# Mutating a minibinder against a JAB domain-containing protein

The target, from a JAB domain-containing protein of Alphaproteobacteria: MMTAPIIWRLPKAAMTASISEMARDGARGCEGVALWLGRRFAGIVTVTHVVALRGAGITRCPDRLSISPELLNEVTMLAIRAGVYLVGQIHSHPSTWVDLSEADKRYGIRVHGFLSVVAPDFARRPNTALAECGVHIFDRGAWRRLGAIERTCRVIAATGDVSVEQVGDMS

The starting minibinder, 68 residues long: MKRQGLELTKKGDKYILRDKEGNEVEILEFEVTEDEPQVAVQLADLIVLVWRSEDGKVYPSLIGREED

The site on the target includes a helical stretch from P69 to I80, strand residues such as R40, R64 and Y85, and a segment from R106 to V111 that passes from helix into loop. All structures and outcomes here are computed rather than measured, so read each effect on binding as a prediction.

Each mutant is made from, and compared with, the parent sequence, meaning the best design so far. The first parent is the starting design, which has no reliable placement on the target and so no contacts that can be assigned.

## 1. L62S

Binder L62, in strand 7, trades a branched hydrophobic side chain for a small hydroxyl-bearing one. Is binding to the target diminished in the L62S mutant?

Yes, it is predicted to be diminished, and L62 stays. Leucine's shape and nonpolar surface may matter here, but neither design is placed well enough to show why.

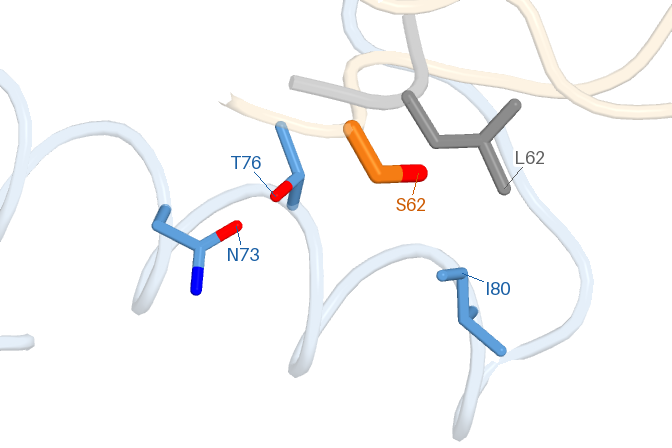
L62S is shown with target N73, T76 and I80, with the old side chain gray, the new one orange and the target's residues blue. The close-ups each come from a single predicted structure, whose polar contacts are dashed; the text goes by what most predictions agree on, which may be fewer bonds.

## 2. P37I/E54W

Two binder loops change: rigid P37 becomes isoleucine, and acidic E54 becomes a bulky tryptophan. How would you characterise the impact on the bound state?

The modelled bound state is destabilised, and the pair is dropped. With no trustworthy contacts, a looser loop and a lost charge are only possible explanations.

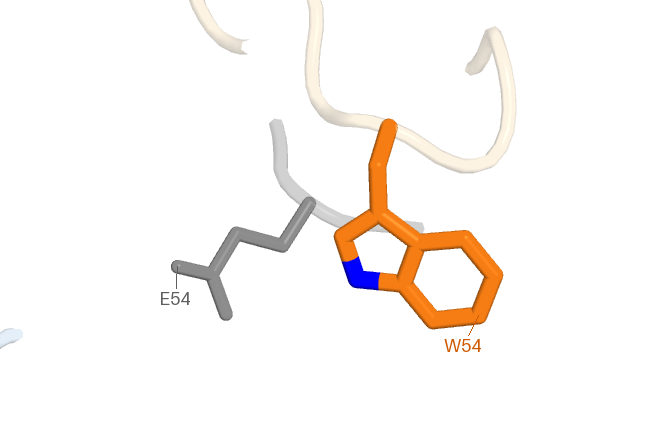
E54W is shown with the old binder laid onto the new pose and no target residue close enough to draw.

## 3. D35E/S53G

Binder loop residue D35 grows by a methylene group, while S53 in strand 6 loses its side chain. Assuming this mutant were built, would it beat the parent sequence at binding the target?

Probably not; they are predicted to be about even. The binder still has no settled position, and neither mutation is kept.

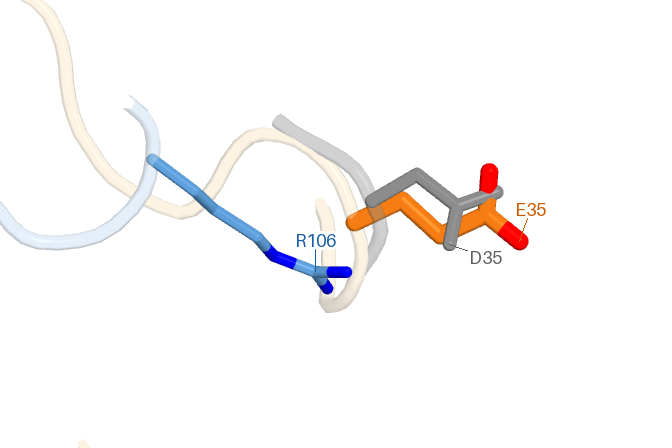
D35E is shown with target R106.

## 4. Y59H/D68E

Binder Y59 in strand 7 takes a smaller, more polar ring, and the terminal D68 becomes a longer acid. Does Y59H/D68E confer improved recognition of the target?

No; predicted recognition is essentially unaffected. Keeping a ring and a negative charge may change too little to matter, and the parent stands.

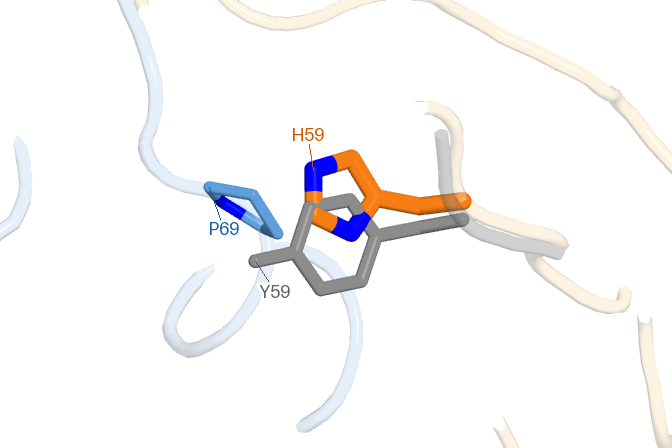
Y59H is shown with target P69.

## 5. S61A/L62G

In binder strand 7, S61 loses its hydroxyl and L62 its whole side chain. Is binding diminished in this mutant?

Yes, computed binding is diminished, so both mutations are discarded. This fits a preference for leucine at 62, and glycine generally suits strands poorly, but S61A may contribute too.

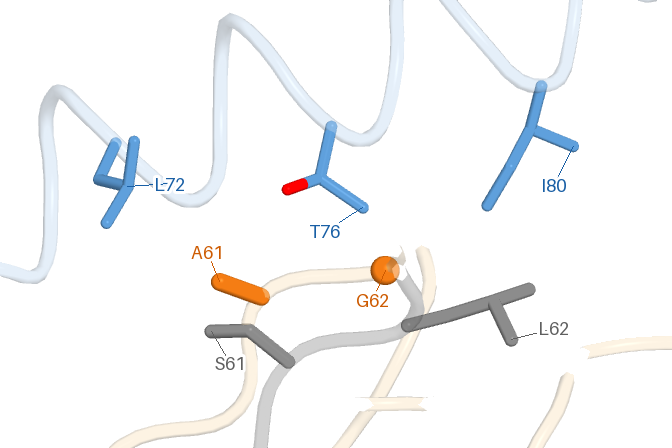
S61A/L62G is shown with target L72, T76 and I80.

## 6. R65M/D68V

Binder R65 in strand 7 and D68 at the chain's end both exchange charge for hydrophobic side chains. What is the impact on the bound state?

It is predicted to be destabilised, and the parent is retained. The placement remains uncertain, so contacts cannot explain the decline.

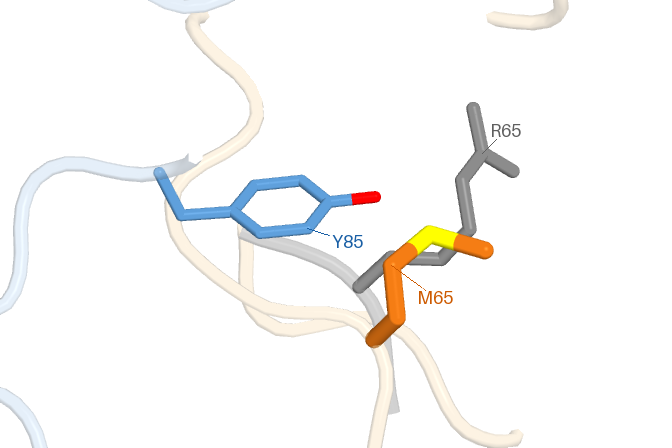
R65M is shown with target Y85.

## 7. E36F

Acidic E36, in a binder loop, becomes an aromatic phenylalanine. If built, would this mutant outdo the parent sequence at binding?

Probably not; the two are modelled as roughly level, and E36 stays. Replacing this charge with a nonpolar ring does not appear enough to settle the binder on the target.

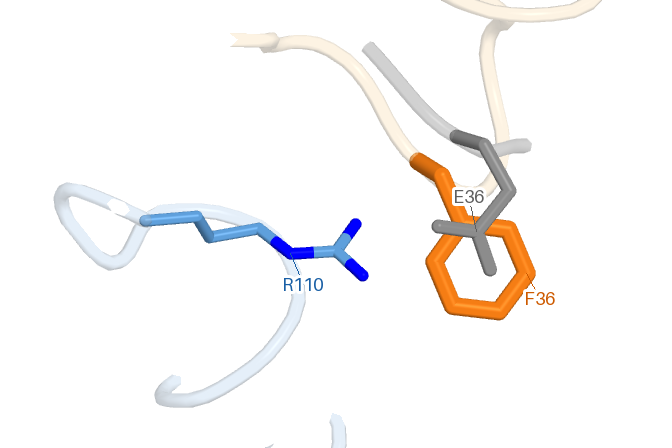
E36F is shown with target R110.

## 8. D35Y/L62M

Binder loop residue D35 becomes tyrosine, and L62 in strand 7 becomes a flexible, unbranched methionine. Does the pair improve recognition of the target?

No, predicted recognition worsens, and the pair is set aside. Hydrophobicity alone may not replace leucine's shape at 62, although the tyrosine could equally be responsible.

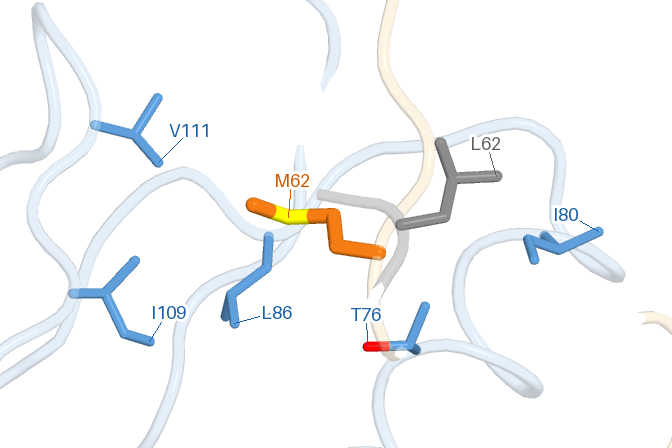
L62M is shown with target T76, I80, L86, I109 and V111.

## 9. A40L/L49I

Binder A40 in strand 5 gains bulk, while L49 in strand 6 has its branch moved nearer the backbone. Is binding diminished in A40L/L49I?

Yes, it is expected to be weaker, so A40 and L49 remain. All these side chains are nonpolar, which suggests a problem of size or shape, though no dependable pose confirms it.

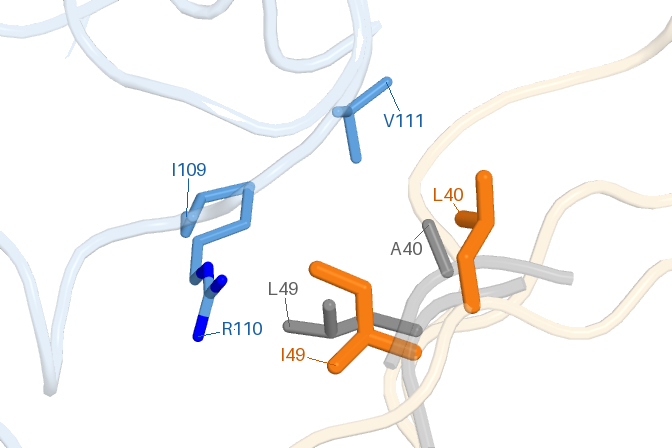
A40L/L49I is shown with target I109, R110 and V111.

## 10. R65L/D68E

Binder R65 in strand 7 becomes leucine, and the terminal D68 lengthens but stays acidic. How would you describe the effect on the bound state?

The computed bound state is about unaltered, and the parent carries on. The positive charge at 65 seems dispensable in this still unplaced binder.

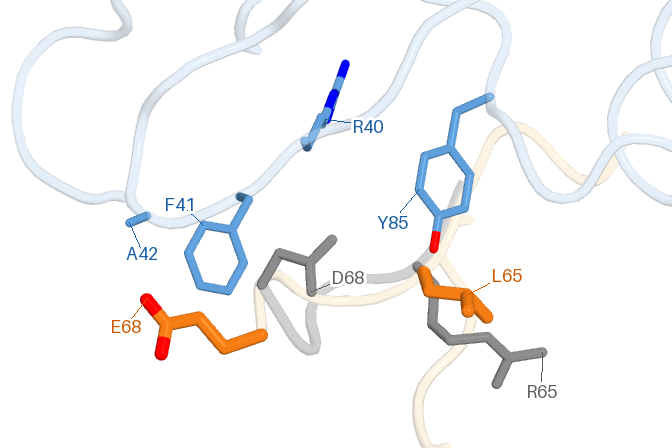
R65L/D68E is shown with target R40, F41, A42 and Y85.

## 11. E36Q/Q38N

Binder loop residue E36 becomes a neutral amide, and Q38 in strand 5 shortens by a methylene group. Neither has assignable contacts in the parent. Were this mutant built, would it beat the parent sequence?

Most likely, yes: predicted binding improves, and it becomes the new parent. The binder now takes a definite position. Its Q36 hydrogen-bonds to target R110 and rests against it, while its N38 also lies against R110 and hydrogen-bonds to the backbone of target G108 and R110.

Amides can both donate and accept hydrogen bonds, which plausibly suits a loop with exposed backbone. The mutations arrive together, so neither can take sole credit.

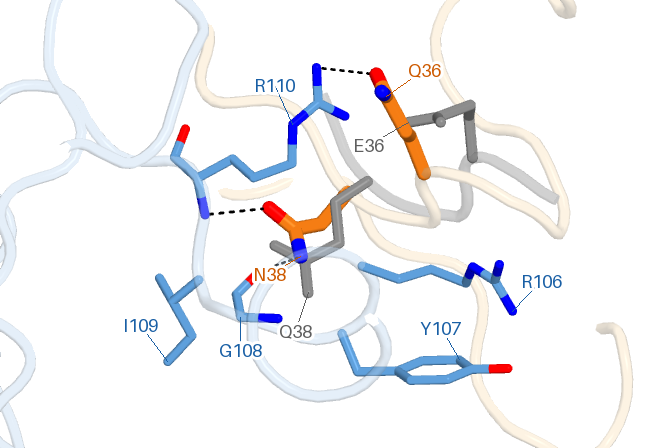
E36Q/Q38N is shown with target R106, Y107, G108, I109 and R110.

## 12. E29D

Binder E29, a loop residue with no lasting target contact, becomes a shorter acid. Does E29D confer improved recognition?

No; modelled recognition is much the same, and the mutation is not kept. D29 makes no persistent contact either, which probably explains why its length matters little.

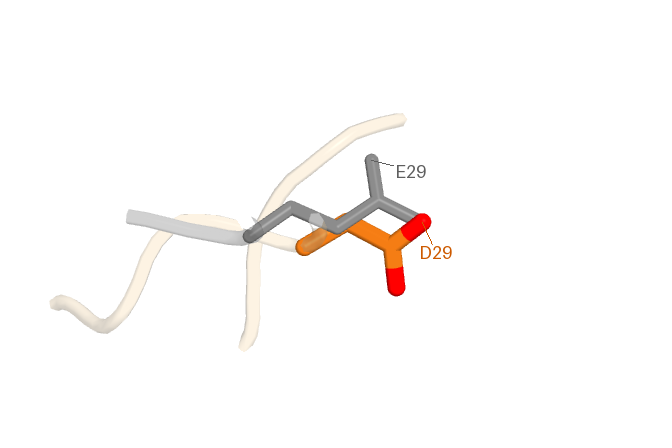
E29D is shown with no target residue close enough to draw.

## 13. N38V/Y59F

Binder N38, which hydrogen-bonds to the backbone of target G108 and R110, becomes valine. Binder Y59, which rests on target P69, loses its hydroxyl. Is binding diminished?

Yes, predicted binding is greatly diminished, and the parent is kept. The mutant can no longer be placed reliably. Valine's side chain cannot form hydrogen bonds, so losing the hold on the target loop is a likely cause, though Y59F may share the blame.

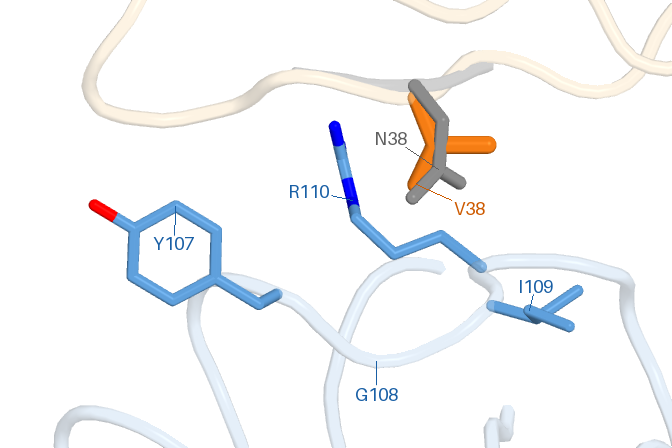
N38V is shown with target Y107, G108, I109 and R110, with the mutant laid onto the earlier design's pose.

## 14. L49W

Binder L49 in strand 6, which sits against target I109, becomes tryptophan. How would you characterise the impact on the bound state?

The predicted bound state is destabilised, so L49 stays. The binder loses its defined position, perhaps because the large, rigid indole cannot fit where leucine meets target I109.

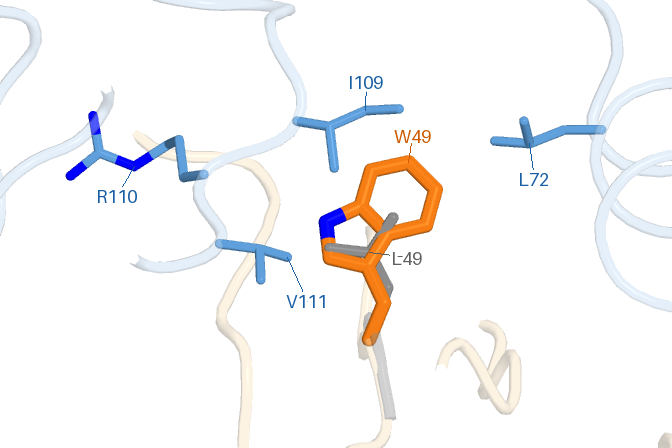
L49W is shown with target L72, I109, R110 and V111.

## 15. Q4N/L28P

Binder loop residue Q4, which hydrogen-bonds to target N73 and T76, shortens to asparagine. Binder L28 in strand 4, with no sustained target contact, becomes proline. Would this mutant, once built, bind better than the parent sequence?

Most likely, yes: it is predicted to bind better, and both mutations are carried forward. Binder N4 keeps the hydrogen bond to target N73, gives up the one to T76 and now touches I80. Elsewhere, binder Q36 loses its hydrogen bond to target R110.

The shorter amide may fit the target helix more snugly. Proline could also reshape the binder from outside the interface, so the contacts do not fully explain the gain.

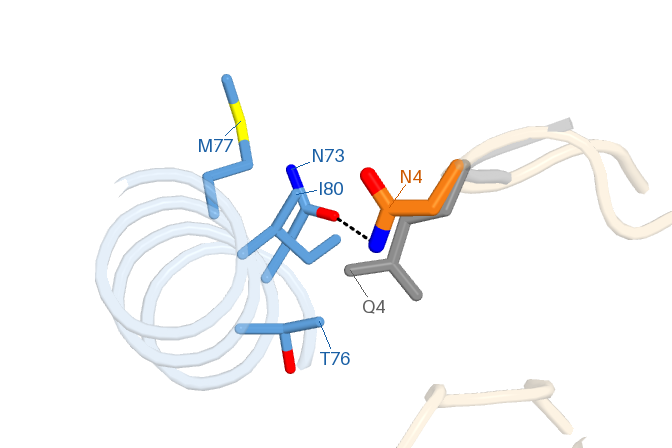
Q4N is shown with target N73, T76, M77 and I80.

## 16. S61Y

Binder S61, a small strand 7 residue touching target L72, becomes tyrosine. Does S61Y confer improved recognition of the target?

Yes, predicted recognition improves greatly, and this mutant becomes the parent. Y61 lies across target L72, N73 and T76. Other binder contacts shift too: W51 leaves target P69 and gains I109, L62 meets target Y85, and the backbone of I63 hydrogen-bonds to target R40.

As the only mutation, S61Y earns the credit. Its broad ring probably covers helix surface that serine cannot reach and helps seat the surrounding strands.

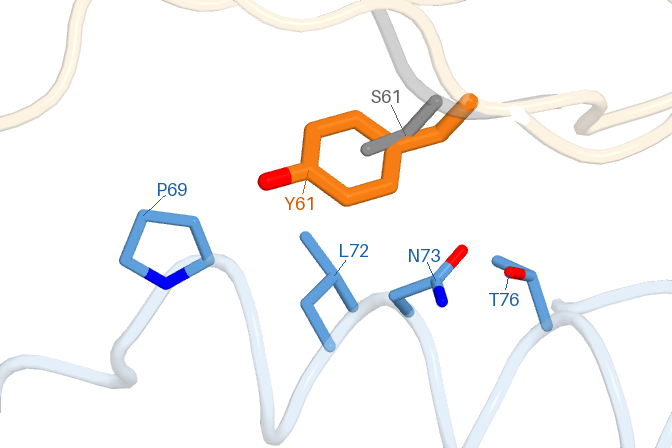
S61Y is shown with target P69, L72, N73 and T76.

## 17. N38Q/S53D

Binder N38, bonded to the backbone of target G108 and R110, returns to glutamine. Binder S53, which rests against target P69, becomes aspartate. Is binding diminished in this mutant?

Yes, computed binding falls sharply, and the parent stands. Q38 keeps the backbone hydrogen bonds and its contact with target R110, but D53 only grazes target P69. Binder L49 gains target V111, while binder Q36 loses target R110 and binder P37 loses target R106 and Y107.

The longer amide may push the neighbouring binder loop away, and a carboxylate may sit poorly beside nonpolar proline. The two effects cannot be separated here.

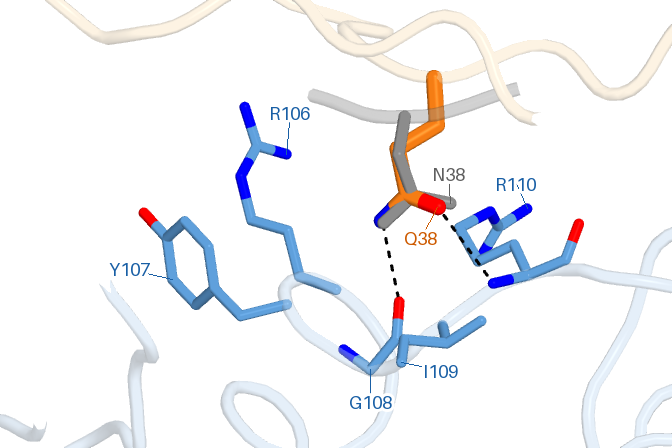
N38Q is shown with target R106, Y107, G108, I109 and R110.

## The best design and what the target wants

The best design overall is the mutant from step 16: MKRNGLELTKKGDKYILRDKEGNEVEIPEFEVTEDQPNVAVQLADLIVLVWRSEDGKVYPYLIGREED

It carries Q4N/L28P/E36Q/Q38N/S61Y and is predicted to bind far better than the start, with a well-defined modelled interface.

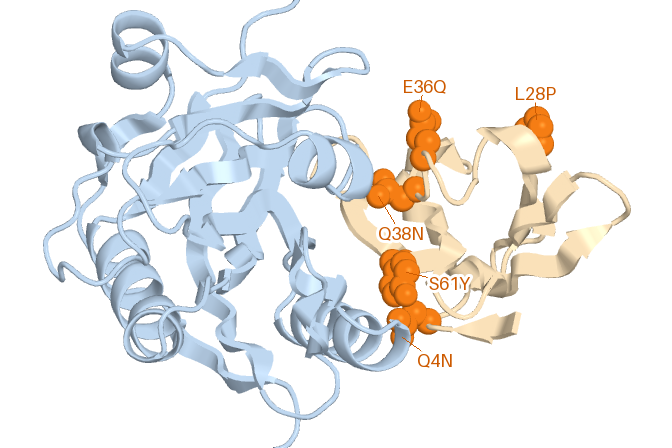
The whole final complex is shown with the target pale blue, the binder pale orange and the side chains that differ from the start as orange spheres.

Along the target helix, the predictions most clearly favor tyrosine at binder position 61, spanning target L72, N73 and T76. They also favor a short amide at binder position 4, beside target N73 and I80, though only in combination with P28. Binder S53 and Y59 rest on target P69, and binder E54 forms a salt bridge with target R64 and a hydrogen bond to S66.

At the target loop, the predictions favor binder Q36 and N38 together, with the asparagine hydrogen-bonding to the backbone of target G108 and R110. Between them, binder P37 meets target R106 and Y107. Hydrophobic binder residues supply much of the remaining interface: A40 against target V111, L49 and W51 against target I109, L62 against target I80 and Y85, and I63 against target L86 and V111.

The predictions disfavor tryptophan at binder position 49 and serine at 62, and every mutant that replaces L62 fares worse. The largest predicted losses come from N38V/Y59F and N38Q/S53D, so the safer choice is to keep asparagine at 38, a small neutral residue at 53 and tyrosine at 59.